# A helical minibinder against a ribonuclease P protein

The starting design was a 74-residue minibinder that laid two helices against the ribonuclease P protein component of Candidatus Cloacimonadota. All structures and outcomes here were computed rather than measured, and real binding may differ.

Target: MIRWITSHREYVEFSKCRRSVKSKHFKALLLPDAQAPAVGITISKKVANAVGRNLLKRRMKAWLRASAAFLPNQLKMNIIARTGAADLNWQQLSDELEGLVKCIKQQEL

Starting binder: NQLIEYIKEDAREFFDEKREDFIEILEQQAAELKKDGSEAGIEEARQTIMQFLIDYLDDLEEFVDLKVQELANQ

A model of the two together, with the target as the first chain:
């Protein structure tokens, strides 16, 4: 079960974050958390219009829900979309998110 | 009462963002219908707006579940 980050105060915690992992179209900011997996999603208006942002968020949530057992424990993450993210198809999005999470987990070791 | 003030602020931000997105979608769909007001164009606009509302309700459920849990833990 994923704990979705919905509070303004919890999102603001990531503004002081110094630990991140990047892919071509995403940046994951990482903070310690006792009850992982916890995930926030940030998609700025620079990335897409409202239709595009809504579609991207829906697909990111679908992937994250389906991949919950794969997500890192003891971390919370804010996954920030970068330019081009809204143009990915499902397979490209899935592959990139999987690669992002694999990279995060390798850093914990 | 501090928790309630935080919940009010979170709710304001959540609904303001959704309202802004909804207005943007309506404006975009109005512009599309001005270009193509066919029956197919109308149905496509309806589906776009309805999909946003479906996604909004999913986000709202998650928001509510979190806030109810916060209230239960006070």
């Amino acid at each position: 079960m994923i704990r979705w980050i919905t509070s303004h105060r919890e999102y603001v915690e990531f503004s002081k974050c110094r630990r991140s992992v990047k892919s071509k179209h995403f940046k994951a900011l990482l903070l310690p958390d006792a009850q992982a997996p916890a995930v926030g999603i940030t998609i700025s208006k620079k990335v897409a219009n409202a239709v595009g942002r809504n579609l991207l968020k829906r697909r990111m949530k679908a992937w994250l829900r389906a991949s919950a057992a794969f997500l890192p424990n003891q971390l919370k993450m804010n996954i920030i979309a970068r330019t081009g993210a809204a143009d990915l198809n499902w397979q490209q999005l899935s592959d990139e998110l999987e690669g992002l999470v694999k990279c995060i987990k390798q850093q914990e070791l | 009462n501090q928790l309630i003030e935080y919940i009010k602020e979170d709710a304001r931000e959540f609904f303001d963002e959704k309202r802004e997105d909804f207005i943007e979608i309506l404006e975009q769909q109005a512009a599309e219908l001005k270009k193509d007001g066919s029956e197919a164009g109308i149905e496509e606009a309806r589906q776009t707006i309805m999909q946003f509302l479906i996604d909004y309700l999913d986000d709202l459920e998650e928001f509510v579940d979190l806030k109810v849990q916060e209230l239960a833990n006070q």

The binder's first helix ran from target Ser7, His8 and Arg9 to the region around target Ala50 and Arg53. Its second helix presented acidic side chains to target Lys57, Arg58, Lys61 and Arg65, and reached target Trp4 and Thr6. Each variant was made from the best design so far, called the parent.

## Along the target's N-terminal segment

Tyr6Arg+Phe63Tyr replaced a binder tyrosine resting on target Arg9 and a phenylalanine grazing target Thr6. Predicted recognition was far poorer than in the parent. No reliable pose emerged. Repulsion between the new arginine and target Arg9 was plausible, but the two swaps could not be separated.

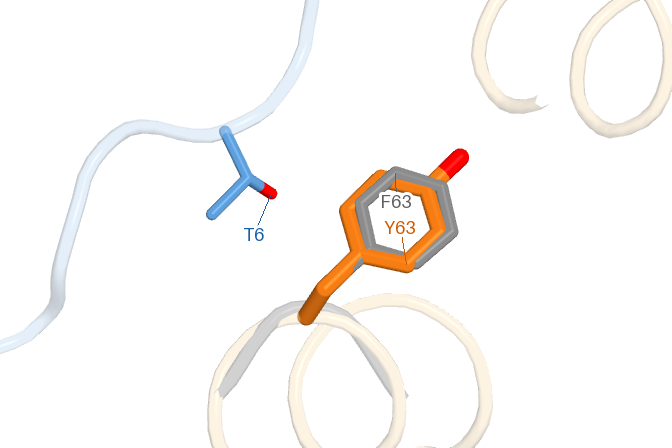
Phe63Tyr near target Thr6, overlaid on the parent's pose, with the old side chain gray, the new one orange and the target blue. Here and below, any dashes link polar atoms that lie close in one sampled model; the discussion ignores those that don't recur across predictions.

Glu13Leu+Glu62Asp changed two binder glutamates. The first had hydrogen-bonded to target His8; the second had hydrogen-bonded to target Trp4 and paired with Lys61 and Arg65. The variant was expected to bind more tightly, and it became the parent. Both hydrogen bonds disappeared, but Leu13 lay against target His8, and Asp62 kept the tryptophan contact and both salt bridges. Leucine may have suited the histidine ring, though neither swap was made alone.

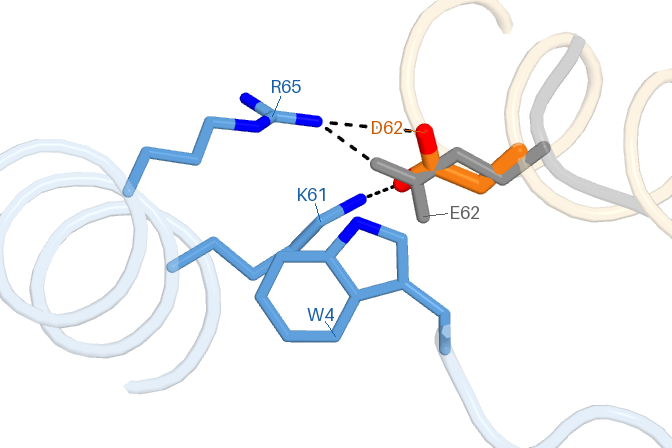
Glu62Asp with target Trp4, Lys61 and Arg65.

Asp10Tyr+Thr48Asn replaced an aspartate that touched target Ser7 and hydrogen-bonded to the His8 backbone, along with a threonine brushing target Val51. Following these swaps, modelled binding was much weaker. The binder could not be placed with confidence, perhaps because a bulky ring could not take over the aspartate's backbone bond, although Asn48 may have contributed.

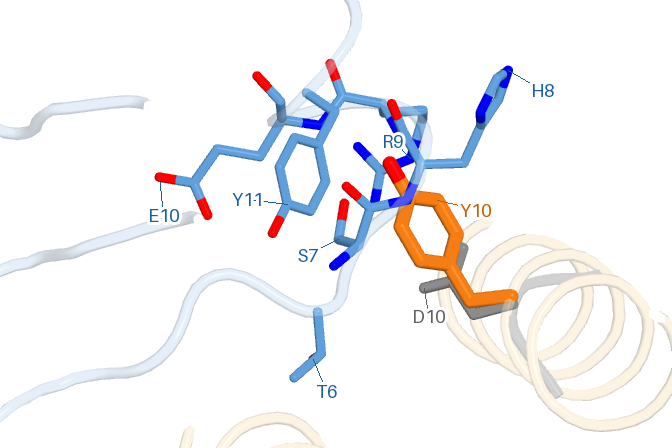
Asp10Tyr overlaid on the parent's pose, beside target residues Thr6 through Tyr11.

Tyr6Asp removed the binder ring that lay on target Arg9. Predicted recognition was about equal to that of the parent, which was retained. Asp6 formed a salt bridge with the same arginine, suggesting that charge pairing and aromatic packing were comparable ways of engaging it.

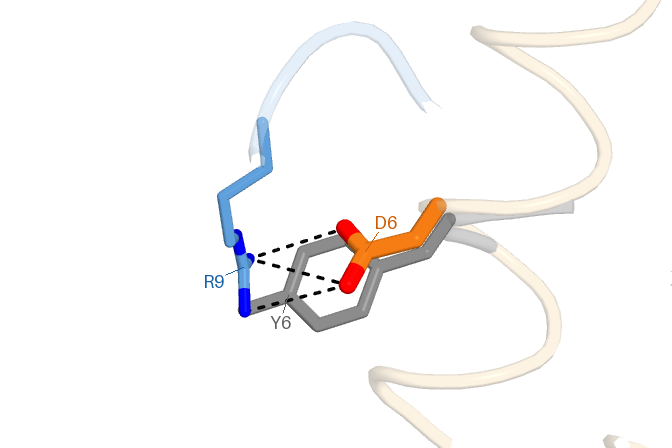
Tyr6Asp beside target Arg9.

## The target's basic helix and its surroundings

Thr48Phe enlarged a binder residue that only skimmed target Val51. This variant was expected to bind far less tightly than the parent. The ring did settle against the valine, so the contacts did not explain the loss.

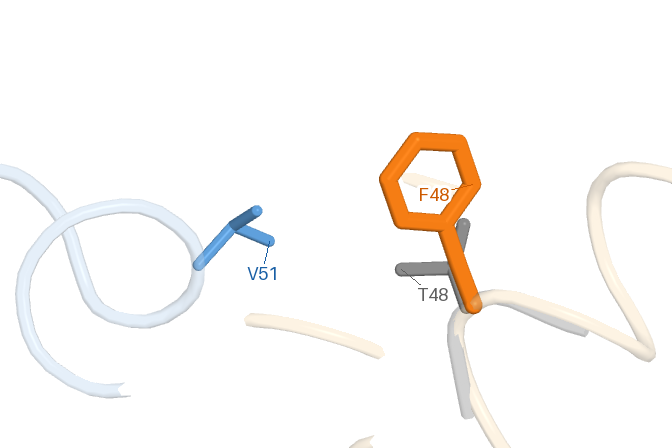
Thr48Phe beside target Val51.

Gln51Tyr+Asp59Tyr replaced a glutamine lying against target Arg58 and an aspartate bridging target Lys57 and Lys61. With both tyrosines present, computed binding was much weaker. No dependable pose was found. Losing two salt bridges was a likely cost, although the bulk of either ring could also have mattered.

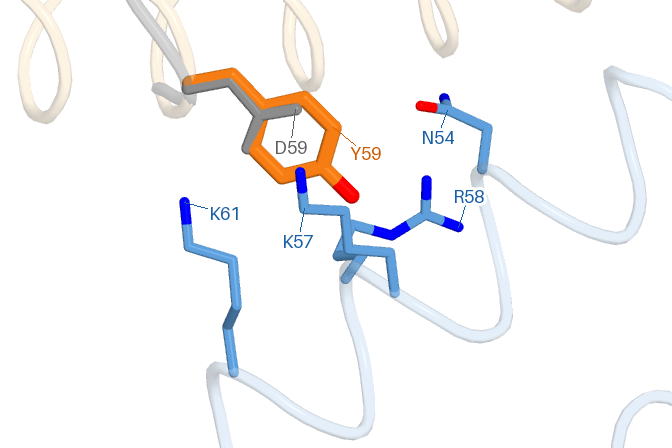
Asp59Tyr overlaid on the parent's pose, with target Asn54, Lys57, Arg58 and Lys61.

Glu24Arg reversed the charge of a binder residue that paired with target Arg53 and both touched target Ala50 and hydrogen-bonded to its backbone. Recognition was predicted to be far poorer. The complex had no convincing arrangement, probably because arginine faced a like charge and could not accept the backbone hydrogen bond as a carboxylate could.

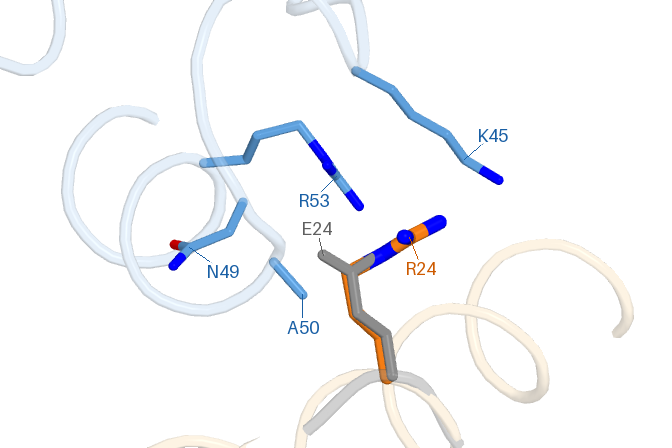
Glu24Arg overlaid on the parent's pose, with target Lys45, Asn49, Ala50 and Arg53.

## The backbone at target His8

Asp10Glu lengthened the binder acid that sat against target Ser7 and bonded to the His8 backbone. The variant was expected to bind less tightly than the parent. Glu10 kept those contacts and added packing on target His8 and a bond to the Arg9 backbone, but binder Leu66 left target Thr6. The extra methylene may have shifted the binder, trading a distant contact for local ones.

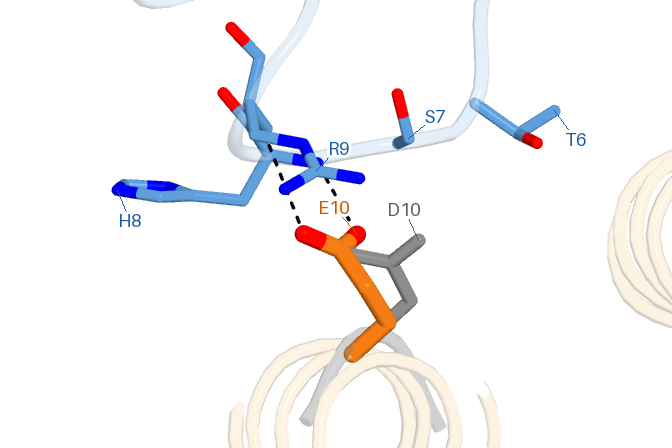
Asp10Glu with target Thr6, Ser7, His8 and Arg9.

## Around target Asn49 and Asn54

Phe52Ser+Lys67Asn altered two lightly engaged binder residues, the first near target Asn54 and the second near target Thr6 and Ser7. Following these swaps, predicted binding weakened. Ser52 remained marginal, and Asn67 found no lasting partner. Binder Asp10 gained contacts with target Arg9, but binder Asp55 lost its hydrogen bond to target Asn54, Asp62 its bridge to target Arg65, and Leu66 its contact with target Thr6. The second helix appeared to have loosened.

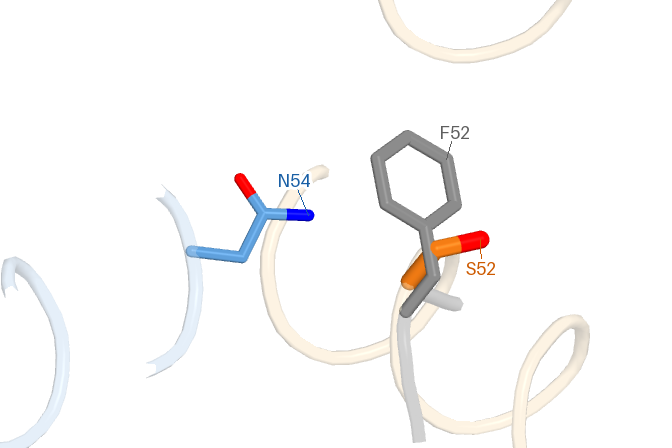
Phe52Ser beside target Asn54.

Asp55Glu+Phe63Leu extended an aspartate that hydrogen-bonded to target Asn54 and paired with Arg58, and replaced a ring resting on target Thr6. Modelled recognition fell far below the parent's, and the pose was uncertain. Since charge was conserved, the cause may have been the acid's longer reach, the missing ring, or both.

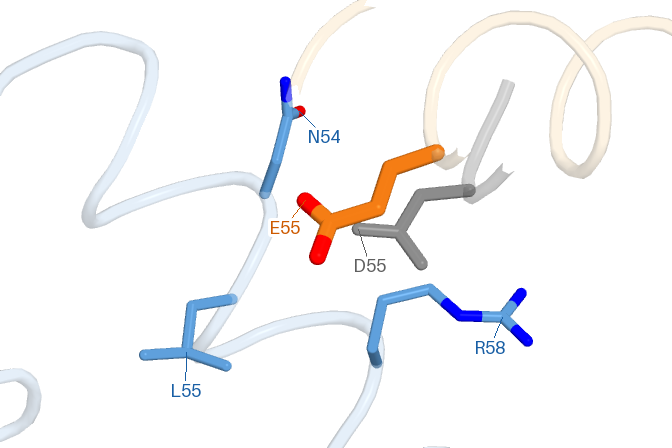
Asp55Glu with target Asn54, Leu55 and Arg58.

Ile25Tyr+Asp59Glu changed the isoleucine covering target Ala50 and Val51 and the aspartate paired with target Lys57 and Lys61. The variant was expected to bind much less tightly. Tyr25 kept the packing and added a hydrogen bond to target Asn54, while binder Glu24 reached target Asn49. Glu59, however, engaged only Lys57 of the two target lysines. The lost bridge or the tyrosine's bulk may have outweighed the gains.

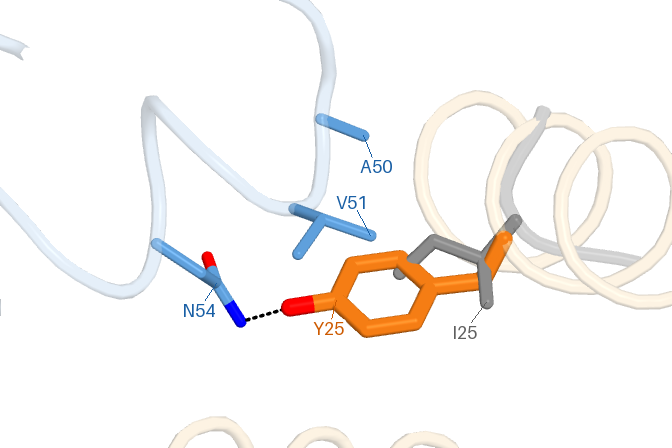
Ile25Tyr with target Ala50, Val51 and Asn54.

Glu9Leu+Gln28Leu replaced a glutamate with no consistent target partner and a glutamine lying on target Asn49. Following these swaps, predicted binding was stronger, and the variant became the parent. Leu9 brushed target His8, and Leu28 kept the asparagine contact. Binder Glu24 now also touched target Asn49 and Phe52 settled on target Asn54, while Ile25 left target Val51. Leucine's nonpolar surface and preference for helices may have helped at either site.

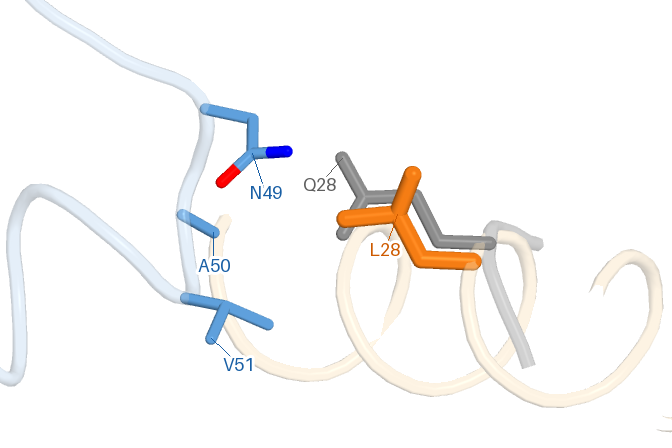
Gln28Leu with target Asn49, Ala50 and Val51.

Phe52Leu+Asp59Glu changed the ring now against target Asn54 and the aspartate spanning target Lys57 and Lys61. Computed recognition was far poorer than in the parent. Leu52 still touched the asparagine and binder Ile25 regained target Val51, but Glu59 again missed target Lys61. That recurring loss suggested that the shorter acid fitted the lysine pair better, although Asp59Glu was never tested alone.

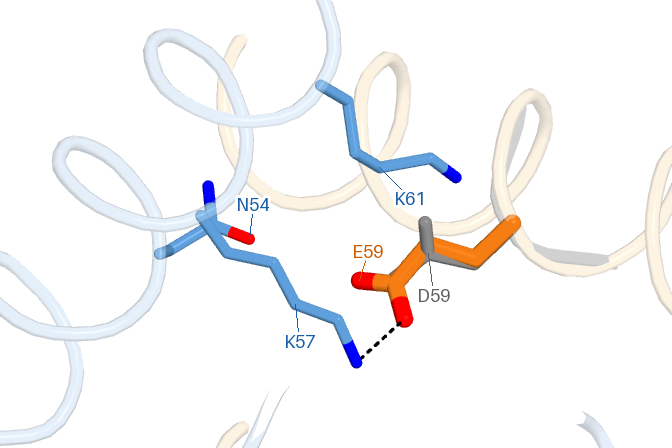
Asp59Glu with target Asn54, Lys57 and Lys61.

Asp55Asn+Phe63His neutralized the aspartate engaging target Asn54 and Arg58 and replaced a ring in slight contact with target Thr6. This variant was expected to bind far less tightly. Asn55 kept its hydrogen bond and packing but lost the salt bridge, while His63 bonded to the threonine. Binder Ile25 regained target Val51, but binder Asp21, Gln51 and Asp62 lost contacts with target Ala50, Arg58 and Arg65, respectively. The missing charge was a plausible cause, though the histidine could have shared responsibility.

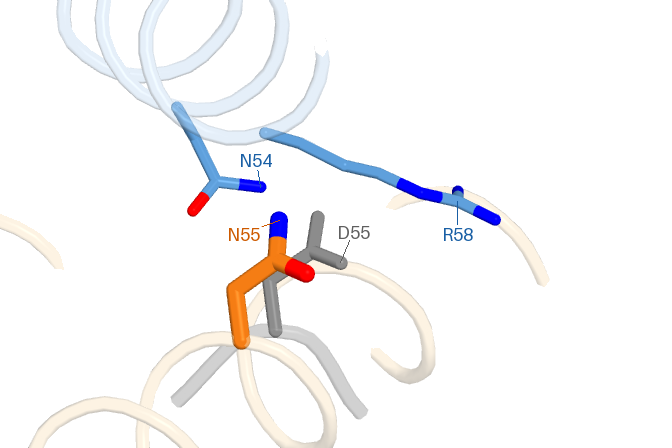
Asp55Asn with target Asn54 and Arg58.

Asp10Asn+Glu24Pro removed the binder acids bonded to the target backbone at His8 and Ala50, the latter acid also paired with target Arg53. Afterward, modelled binding was much weaker, with no trustworthy pose. Proline could not form the salt bridge and probably disturbed the first helix; the asparagine's share was unknown.

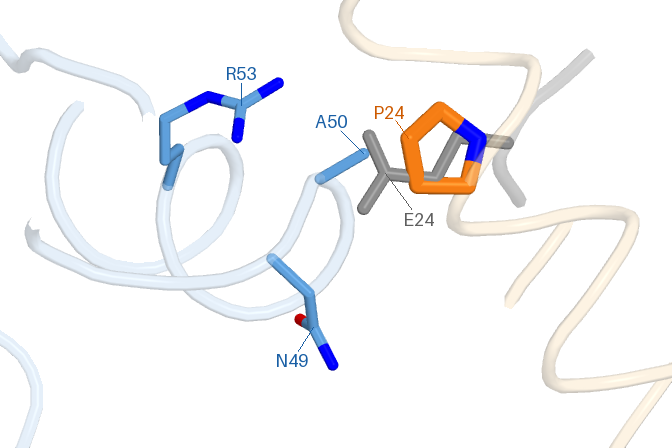
Glu24Pro overlaid on the parent's pose, with target Asn49, Ala50 and Arg53.

## The edge at target Trp4 and Thr6

Asp62Glu restored the original residue where aspartate touched target Trp4 and bridged Lys61 and Arg65. Predicted recognition roughly matched the parent's, so Asp62 stayed. Glutamate kept these contacts and recovered the hydrogen bond to the tryptophan. Either length seemed acceptable, which pointed indirectly to binder Leu13 as the source of the earlier gain.

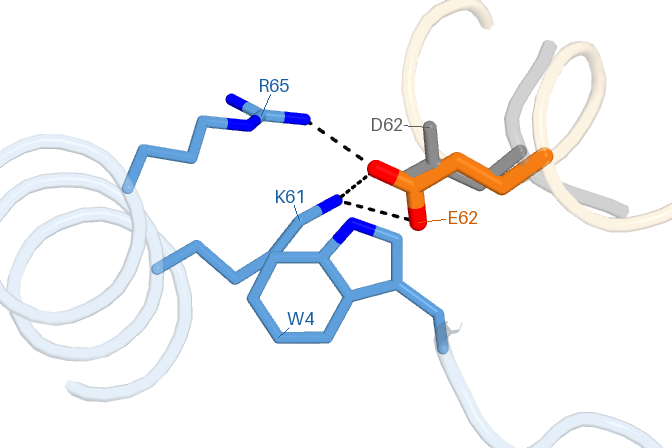
Asp62Glu with target Trp4, Lys61 and Arg65.

Leu66Ser put a small polar residue where leucine had rested on target Trp4 and Thr6. The variant was expected to bind more tightly than the parent and was kept. Ser66 gave up the tryptophan contact but touched and hydrogen-bonded to target Thr6. Binder Lys67 also bonded to that threonine, while Phe52 lost its packing on target Asn54. The smaller side chain probably let polar groups approach this loop.

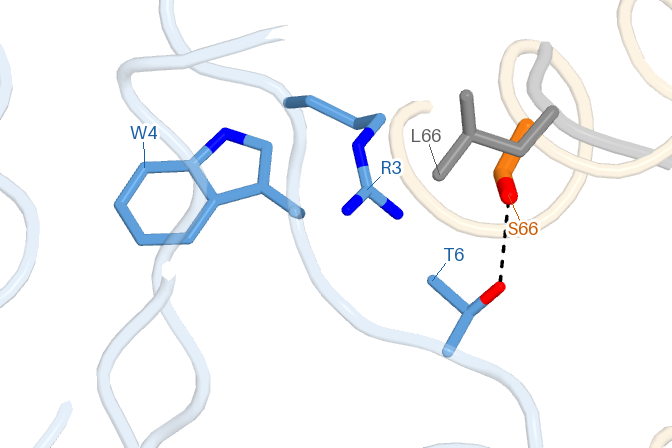
Leu66Ser with target Arg3, Trp4 and Thr6.

## The interface as a whole

The best design carried Glu9Leu+Glu13Leu+Gln28Leu+Glu62Asp+Leu66Ser. It was predicted to bind far better than the starting design, with a confidently modelled interface.

Final binder: NQLIEYIKLDARLFFDEKREDFIEILELQAAELKKDGSEAGIEEARQTIMQFLIDYLDDLEDFVDSKVQELANQ

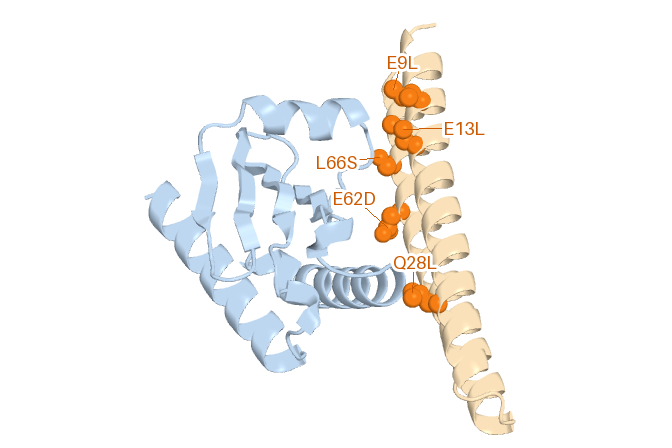
The final complex, with the target pale blue, the binder pale orange and the changed side chains as orange spheres.

The predictions favored an acidic binder face fitted closely to this basic target. Single swaps supported glutamate over arginine at binder position 24, facing target Ala50 and Arg53, and aspartate over glutamate at position 10, by the target's His8 backbone. Paired swaps suggested keeping binder Asp55 against target Asn54 and Arg58, and Asp59 between target Lys57 and Lys61. Binder Glu20, Asp21 and Asp58 also made salt bridges but were never varied. Position 62 accepted either acid, and position 6 tyrosine or aspartate.

Around these charges, the predictions favored a small hydrogen-bonding residue at binder position 66 and, on evidence from paired swaps, leucines at 9, 13 and 28 near target His8 and Asn49. They disfavored phenylalanine at binder position 48 and variants that set arginine opposite a target arginine or lengthened or neutralized the aspartates at 10, 55 and 59. Every variant replacing binder Phe63 also fared much worse, though always with a second swap. Added contacts alone were a poor guide, since several variants gained them and were still predicted to bind more weakly.